Mutating a minibinder against Stage V sporulation protein S

The starting design was a 70-residue minibinder that lay with its first two helices against a helical face of Stage V sporulation protein S from Chloroflexota. Every structure and binding effect described here was predicted by computation, and none was measured.

Target sequence: MFQDDHEQLNTNRPNAQLDAGCADLKPMRVAAQSTPRKVAGAIAGMVRDSGCAELHAVGADSVNQTAKAVALAKHFLADDNIRVVTDIDFLTVQINGSERNAMRFSVRRVLN

Starting design: SDEEPRADLKSPLKKGNKKAVRALLIVALLDGGREEAREILEEMIEIIEENPNLPITVEDVRRIYEEVLQ

Co-folded model of the target and the binder:
């Protein structure tokens, strides 16, 4: 009987596992005029404190600022030996009584 | 309490984190063009000059800036 080494993908060694999001945290709404490095600082702070950060972006410019901020936060967190993965999905948000399609960024610490 | 207005620039410089320095300059260039990238570089230089024991030099950040602008 051969050894089943591929079982390691699901077994006792701690593996980084992506979660669908940071459902228990209050999300940060990123605006088109947001400063990416300030948002990145806030992301890094939330990941340090809680292990994840949740961000919502409505519109193309907000998505652009969020992507920049997430990339910066990755590099900020590397100083603390914190690795992150980012899950990107869609969601519906309420703005002034109307539903709007938005993007969700969930930044989560993973094991090294 | 409020952090120093330059805390997000100062931390990578204190840590000698050249990858974060490069990423900050890339984002400045993408967000506000060469003018914003130069402003961020100048702020980094001020921080280095105010803190003479940092593990990253003015020459380091200028070299990274030139590479980003190529």
């Amino acid at each position: 009987m051969f050894q089943d080494d591929h079982e390691q993908l699901n077994t006792n060694r701690p593996n980084a596992q992506l979660d669908a999001g940071c459902a228990d945290l209050k999300p940060m709404r990123v605006a088109a005029q947001s400063t990416p490095r300030k948002v990145a600082g806030a992301i890094a702070g939330m990941v340090r404190d809680s292990g994840c950060a949740e961000l919502h972006a409505v519109g193309a410019d907000s998505v652009n600022q969020t992507a920049k901020a997430v990339a910066l936060a990755k590099h900020f967190l590397a100083d603390d030996n914190i690795r992150v993965v980012t899950d990107i999905d869609f969601l519906t948000v309420q703005i002034n009584g109307s539903e709007r399609n938005a993007m969700r960024f969930s930044v989560r610490r993973v094991l090294n | 309490s409020d952090e120093e207005p330059r805390a997000d620039l100062k931390s990578p410089l204190k840590k000698g984190n050249k990858k974060a320095v490069r990423a900050l300059l890339i984002v400045a260039l993408l967000d506000g063009g060469r003018e914003e990238a130069r402003e961020i570089l100048e702020e980094m230089i001020e921080i280095i000059e105010e803190n003479p024991n940092l593990p990253i030099t003015v020459e380091d950040v200028r070299r990274i800036y030139e590479e980003v602008l190529q």

On the binder's first helix, Asp8 formed a salt bridge with target Arg37, while Pro12 and Lys15 rested on target Phe76 and Asp79, respectively. Binder Asn17, in the following loop, hydrogen-bonded to Asp79 and the backbone of target His75. Along the second helix, binder Ala20, Ala23, Leu24 and Val27 covered a surface formed by the target's Pro36, Arg37, Lys68, Leu72, His75 and Phe76. Binder Asp31 touched Pro36, hydrogen-bonded to target Gln65 and paired with Lys68.

Each design below carried two binder mutations and was compared with the parent sequence, the best found up to that point. Mutations were kept only when they improved on it.

Design 1. The bottom line on glutamate in place of Asp31, with lysine in place of Ile40, was poorer predicted binding. No reliable pose emerged. Asp31 had engaged target Gln65 and Lys68, and Ile40, on the third helix, had grazed target Arg37. The longer acid may have fitted badly, or the lysine may have been repelled by the arginine.

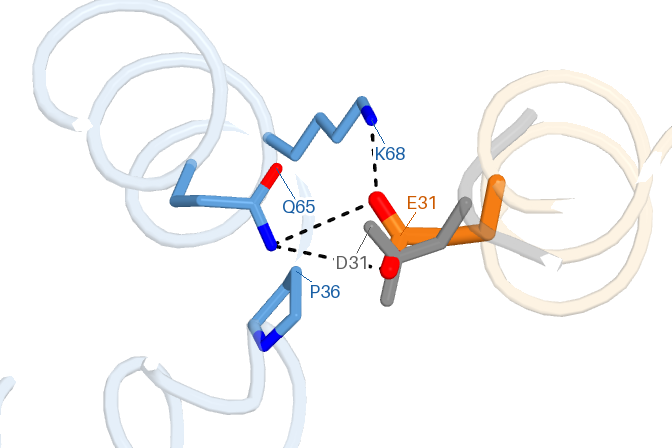
Glutamate in place of binder Asp31 near target Pro36, Gln65 and Lys68, with the old side chain gray, the new one orange and target residues blue. Dashes in these pictures mark polar contacts in a single prediction; only those that persist from model to model count as bonds in the text.

Design 2. Glutamate in place of Leu9 and tyrosine in place of Ala20 weakened modelled binding. Glu9 made a salt bridge with target Arg37, which leucine had only brushed, and Tyr20 added target Leu72 to alanine's contacts with His75 and Phe76. However, binder Asp8 lost Arg37 and binder Ala23 lost His75, suggesting that the new contacts displaced existing ones.

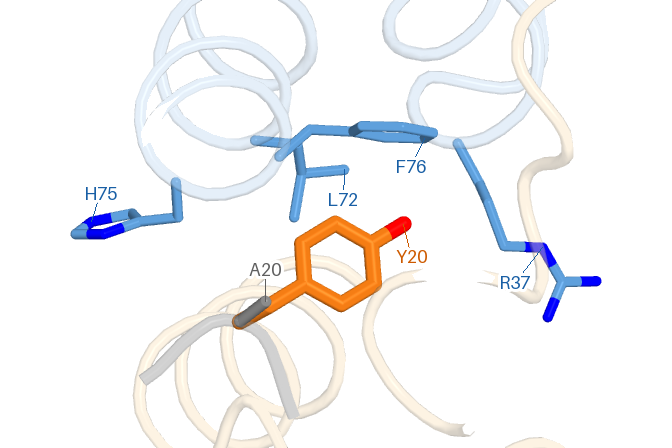
Tyrosine in place of binder Ala20, with target Arg37, Leu72, His75 and Phe76.

Design 3. Bearing alanine in place of Asp8 and glutamate in place of Lys15, the binder was predicted to bind less strongly. Its placement became uncertain. Alanine could not retain the salt bridge to target Arg37, and glutamate put a negative charge where lysine had lain against target Asp79. Either could have been responsible.

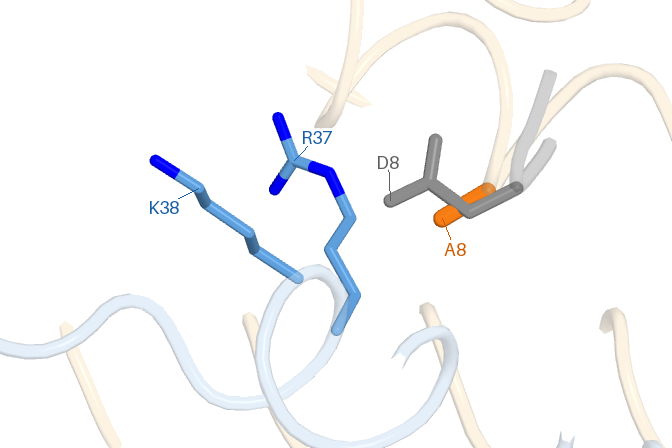
Alanine in place of binder Asp8, with target Arg37 and Lys38.

Design 4. It seemed that glycine in place of Pro5, together with methionine in place of Leu30, was favorable to predicted binding. Proline had made no lasting contact, whereas the backbone of Gly5 hydrogen-bonded to target Arg37. Met30 packed against target Lys68, which leucine had scarcely reached, perhaps because an unbranched chain lay more easily along the lysine. Binder Asp8 lost its salt bridge, and Asp31 lost target Pro36 and Gln65. This design became the parent sequence.

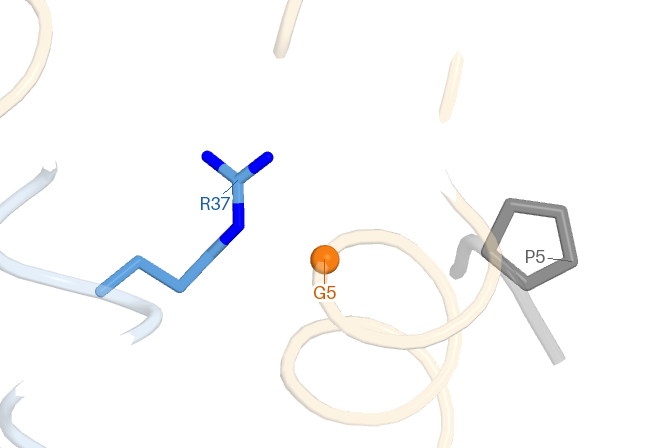
Glycine in place of binder Pro5 near target Arg37, with the old binder superposed on the new pose.

Design 5. With tyrosine in place of Asn17 and methionine in place of Leu24, the binder was expected to bind far less tightly. No dependable complex was obtained. Asn17 had hydrogen-bonded to target His75 and Asp79, and Leu24 had sat among target Arg37, Leu72 and Phe76. A bulky ring and a flexible chain probably could not reproduce both fits.

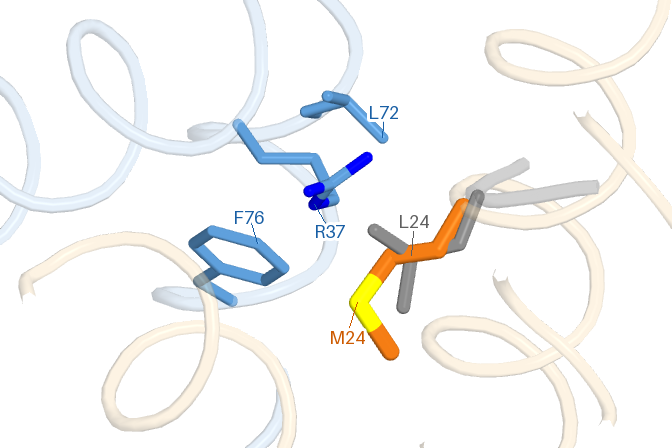
Methionine in place of binder Leu24, with target Arg37, Leu72 and Phe76.

Design 6. For methionine in place of Val27 and glutamate in place of Met30, the bottom line was much poorer predicted binding. The pose could not be determined. Compact Val27 had nestled against target Pro36, Lys68 and Leu72, where methionine may have been too long. Glutamate also removed the nonpolar side chain that had lain along Lys68.

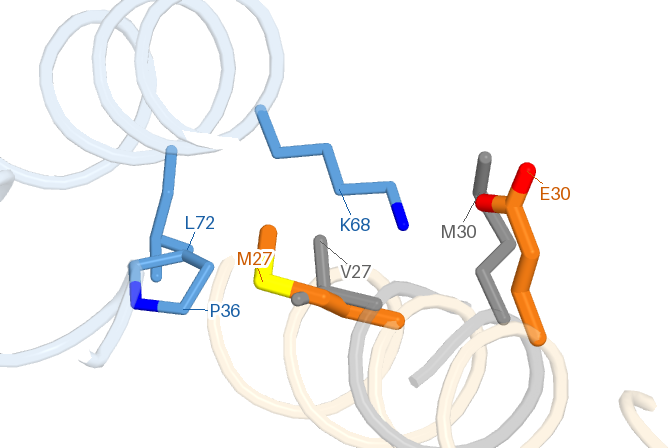
Methionine in place of binder Val27 and glutamate in place of Met30, with target Pro36, Lys68 and Leu72.

Design 7. Arginine in place of Lys19 and phenylalanine in place of Leu24 greatly weakened computed binding. The model gave no trustworthy arrangement. Lys19 had only skimmed target His75, and arginine preserved its charge. Suspicion therefore fell on the rigid ring in leucine's site among target Arg37, Leu72 and Phe76, although that mutation was not isolated.

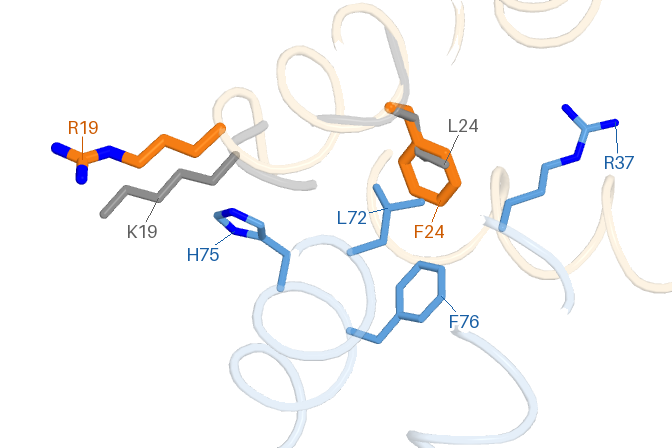
Phenylalanine in place of binder Leu24 and arginine in place of Lys19, with target Arg37, Leu72, His75 and Phe76.

Design 8. Carrying glutamine in place of Asp8 and arginine in place of Ser11, the binder was predicted to bind much more strongly. Gln8 kept aspartate's packing on target Arg37 and Phe76 and also reached Gly41. Serine had made no steady contact, but Arg11 formed a salt bridge with target Asp80, despite the like charge of target Arg48 nearby. Binder Glu4 gained target Lys38, while Pro12 left Phe76. The longer side chains apparently extended the first helix's reach, and both entered the parent sequence.

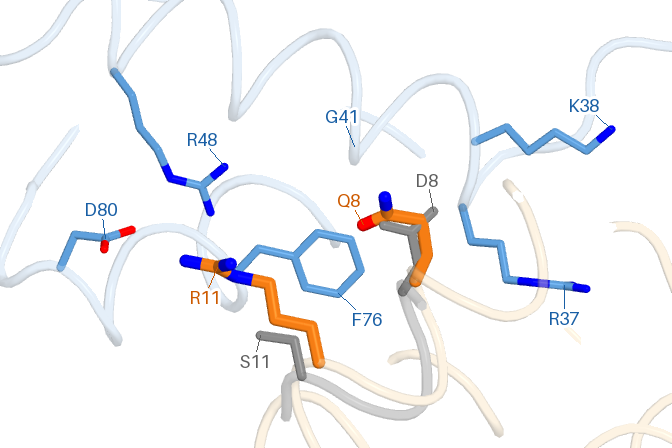
Glutamine in place of binder Asp8 and arginine in place of Ser11, with target Arg37, Lys38, Gly41, Arg48, Phe76 and Asp80.

Design 9. Alanine in place of Met30, with serine in place of Asp31, appeared highly unfavorable to predicted binding. Both shortened the binder's reach toward target Lys68: methionine's packing dwindled to a touch, and aspartate's salt bridge became a hydrogen bond. Farther away, binder Asp2 and Glu4 lost target Lys38. Lys68 seemed to prefer both nonpolar cover and an opposing charge.

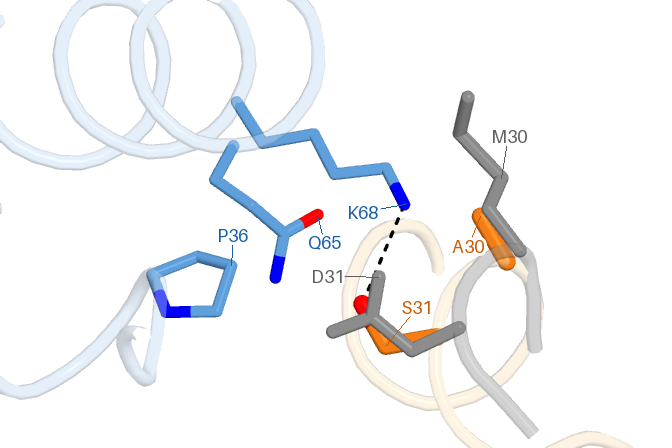
Serine in place of binder Asp31 and alanine in place of Met30, with target Pro36, Gln65 and Lys68.

Design 10. With valine in place of Ala20 and tyrosine in place of Ala23, much looser binding was expected. The larger residues found no new partners: position 20 still met target His75 and Phe76, and position 23 met His75. Binder Lys15 gained a salt bridge with target Asp80, but Asn17 lost its bond to the His75 backbone and Gln8 lost Phe76. The bulk may have nudged a close-lying helix out of position.

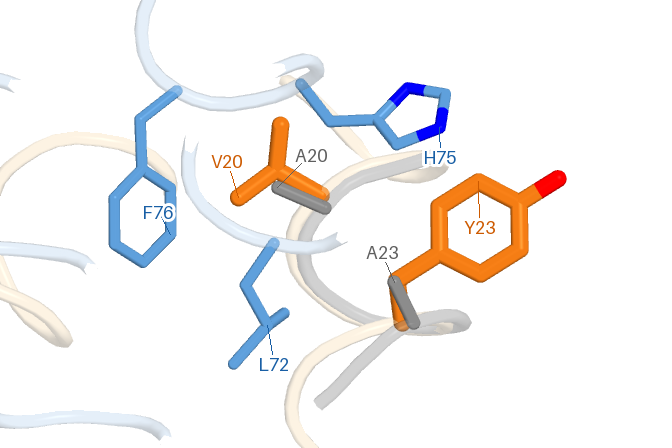
Valine in place of binder Ala20 and tyrosine in place of Ala23, with target Leu72, His75 and Phe76.

Design 11. The net result of serine in place of Ala23 and leucine in place of Glu43 was much poorer computed binding. Alanine had packed against target His75, whereas polar serine only brushed it and Leu72. On the third helix, leucine lost glutamate's faint contact with target Arg37, possibly along with a useful attraction. Binder Asp2 and Glu4 also let go of target Lys38.

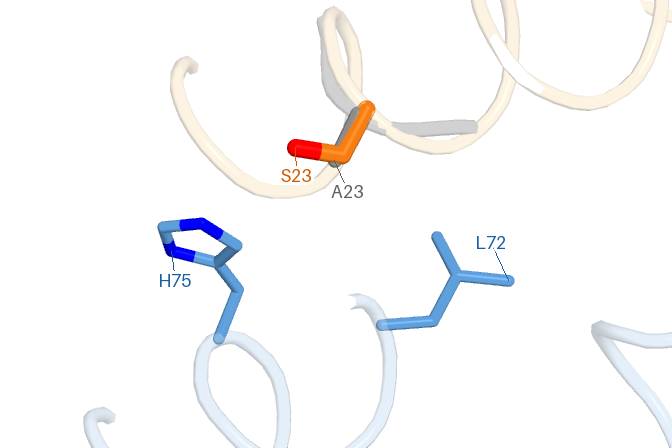
Serine in place of binder Ala23, with target Leu72 and His75.

Design 12. Asparagine in place of Gly5 and serine in place of Lys19 weakened predicted binding. Ser19 turned a marginal contact with target His75 into a hydrogen bond. Asn5, however, leaned on target Arg37 without glycine's backbone hydrogen bond, and the binder lost contact with target Lys38 and Gly41. Glycine may have allowed the start of the helix to settle more closely.

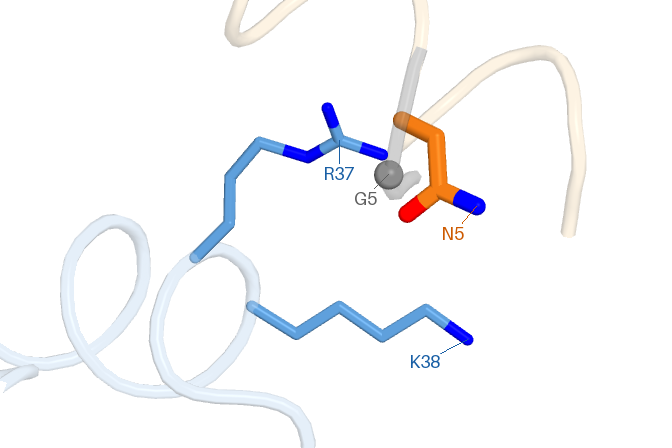
Asparagine in place of binder Gly5, with target Arg37 and Lys38.

Design 13. Bearing glutamate in place of both Lys10 and Ile26, the binder bound more strongly in the prediction. Neither position touched the target steadily before or after, so contacts did not explain the gain. Added negative charge may have suited a target face rich in arginine and lysine. Both mutations were carried into the parent sequence.

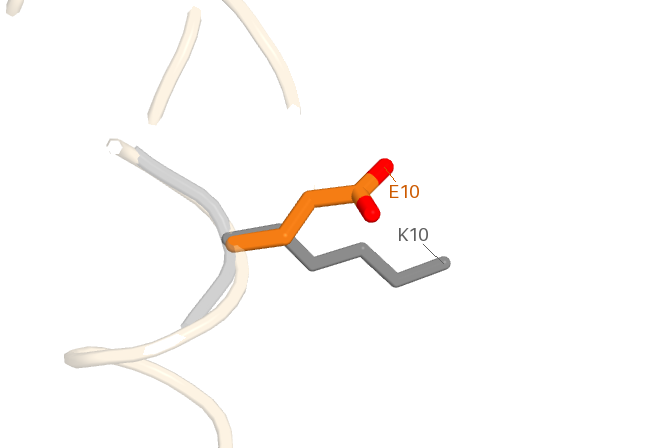
Glutamate in place of binder Lys10, with no target residue close enough to be drawn.

Design 14. It seemed that asparagine in place of Leu24, with isoleucine in place of Glu43, was unfavorable to modelled binding. Asn24 kept target Arg37 and Phe76 but lost Leu72, a natural partner for a nonpolar side chain. Ile43 gave up glutamate's slight touch on Arg37. New contacts from binder Arg11 to target Asp79 and from binder Pro12 to Phe76 evidently did not compensate.

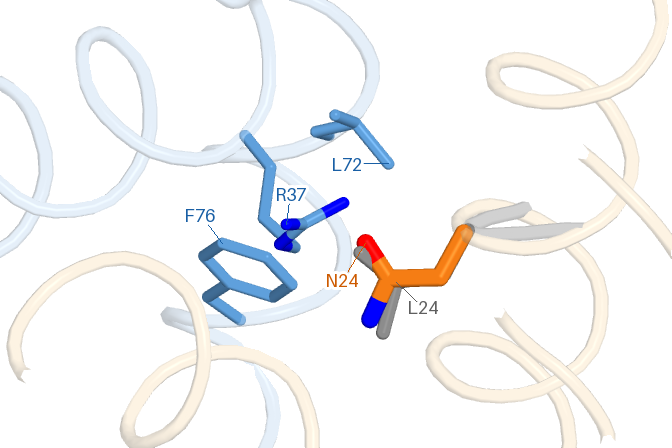
Asparagine in place of binder Leu24 near target Arg37, Leu72 and Phe76, with the old binder superposed on the new pose.

Design 15. With glutamate in place of Leu24 and phenylalanine in place of Met30, the binder was expected to bind far less tightly. No convincing pose was found. Burying a charge against target Leu72 and Phe76 was probably costly, even with Arg37 nearby, and a stiff ring may not have followed target Lys68 as methionine had.

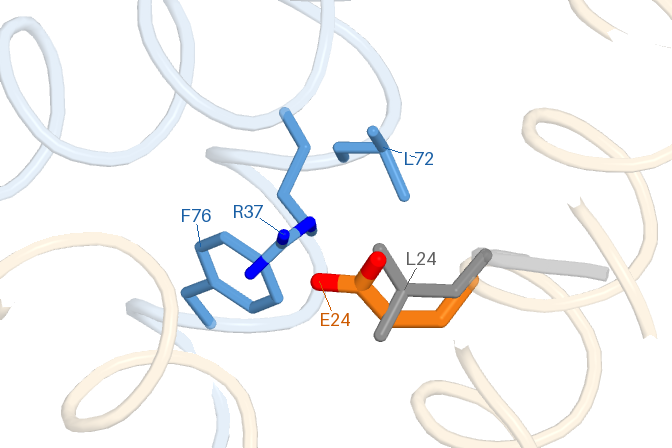
Glutamate in place of binder Leu24, with target Arg37, Leu72 and Phe76.

Design 16. The bottom line on methionine in place of Leu9 and isoleucine in place of Met30 was much poorer predicted binding. Met9 packed on target Arg37 as leucine had in the parent, but branched Ile30 hardly reached target Lys68. That loss was the likelier cause, although it seemed small for so large an effect.

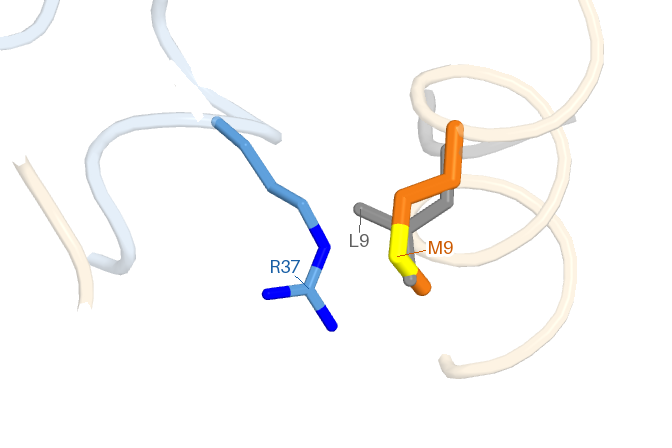
Methionine in place of binder Leu9, with target Arg37.

Design 17. Histidine in place of Gln8 and phenylalanine in place of Leu24 sharply weakened modelled binding. The binder had no well-defined position. Rings replaced side chains that had each fitted against target Arg37 and Phe76, and may have crowded that surface. Phe24 had accompanied a similar result in design 7, so histidine's share remained unclear.

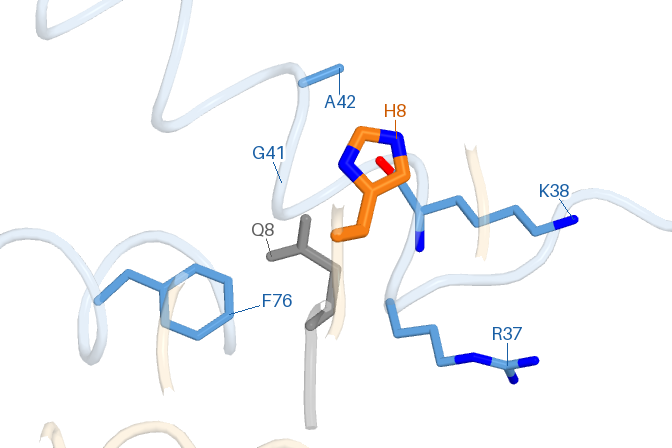
Histidine in place of binder Gln8, with target Arg37, Lys38, Gly41, Ala42 and Phe76.

Design 18. With leucine in place of Val27 and glutamate in place of Met30, the binder was predicted to bind much less strongly. Leu27 retained target Pro36 and Lys68 but lost Leu72, and binder Ala20 slipped off target His75. Glu30 exchanged methionine's packing on Lys68 for a salt bridge, which apparently could not make up for the disturbed fit.

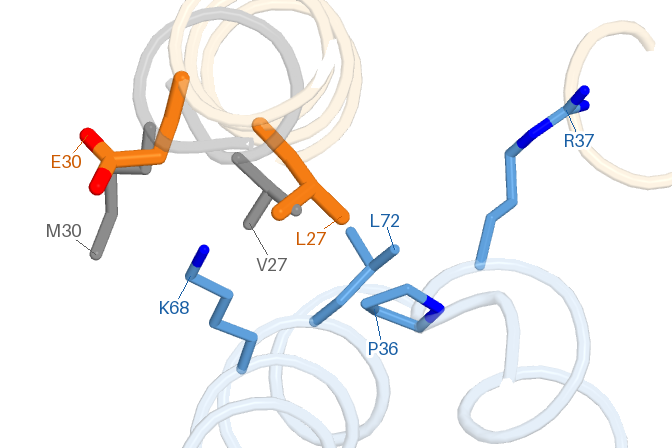
Leucine in place of binder Val27 and glutamate in place of Met30, with target Pro36, Arg37, Lys68 and Leu72.

Design 19. Glutamine in place of Arg11, with alanine in place of Val27, appeared strongly unfavorable to computed binding. No reliable pose remained. Glutamine removed the like charge near target Arg48, but also the charge that paired with target Asp80. Alanine was probably too small to fill valine's site against target Pro36, Lys68 and Leu72.

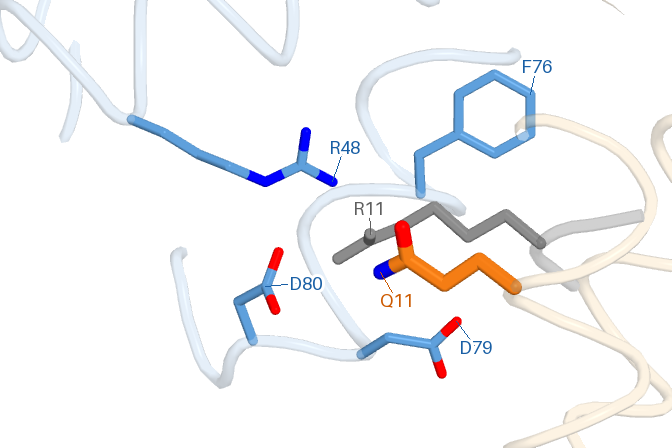
Glutamine in place of binder Arg11, with target Arg48, Phe76, Asp79 and Asp80.

The best overall was design 13, which combined Gly5, Gln8, Glu10, Arg11, Glu26 and Met30. Its interface was modelled with confidence, and it was predicted to bind far better than the starting design.

Final sequence: SDEEGRAQLERPLKKGNKKAVRALLEVALMDGGREEAREILEEMIEIIEENPNLPITVEDVRRIYEEVLQ

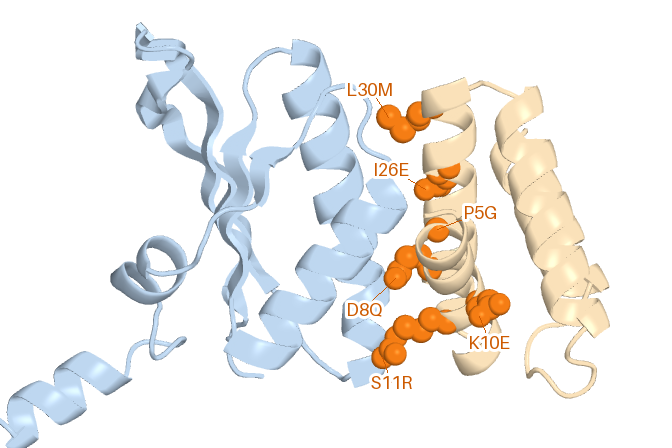
The final complex, with the target pale blue, the binder pale orange and side chains that differ from the start shown as orange spheres.

Because mutations came in pairs, preferences at single positions remained inferences. The predictions favored a closely fitted nonpolar second helix on the binder: alanines at 20 and 23 against target His75, Leu24 against target Arg37, Leu72 and Phe76, and Val27 against target Pro36, Lys68 and Leu72. At its end, they favored flexible Met30 and acidic Asp31 together on Lys68.

On the binder's first helix, they favored Gly5 and Gln8 at target Arg37, and a positive Arg11 reaching target Asp80. Binder Lys15 and Asn17 stayed at target Asp79, and glutamates were welcome at positions 10 and 26, outside the interface. The predictions argued against bulk at binder positions 20 and 23, rings or polar groups at 24, a larger or smaller residue at 27, and trading close packing for an extra salt bridge or hydrogen bond.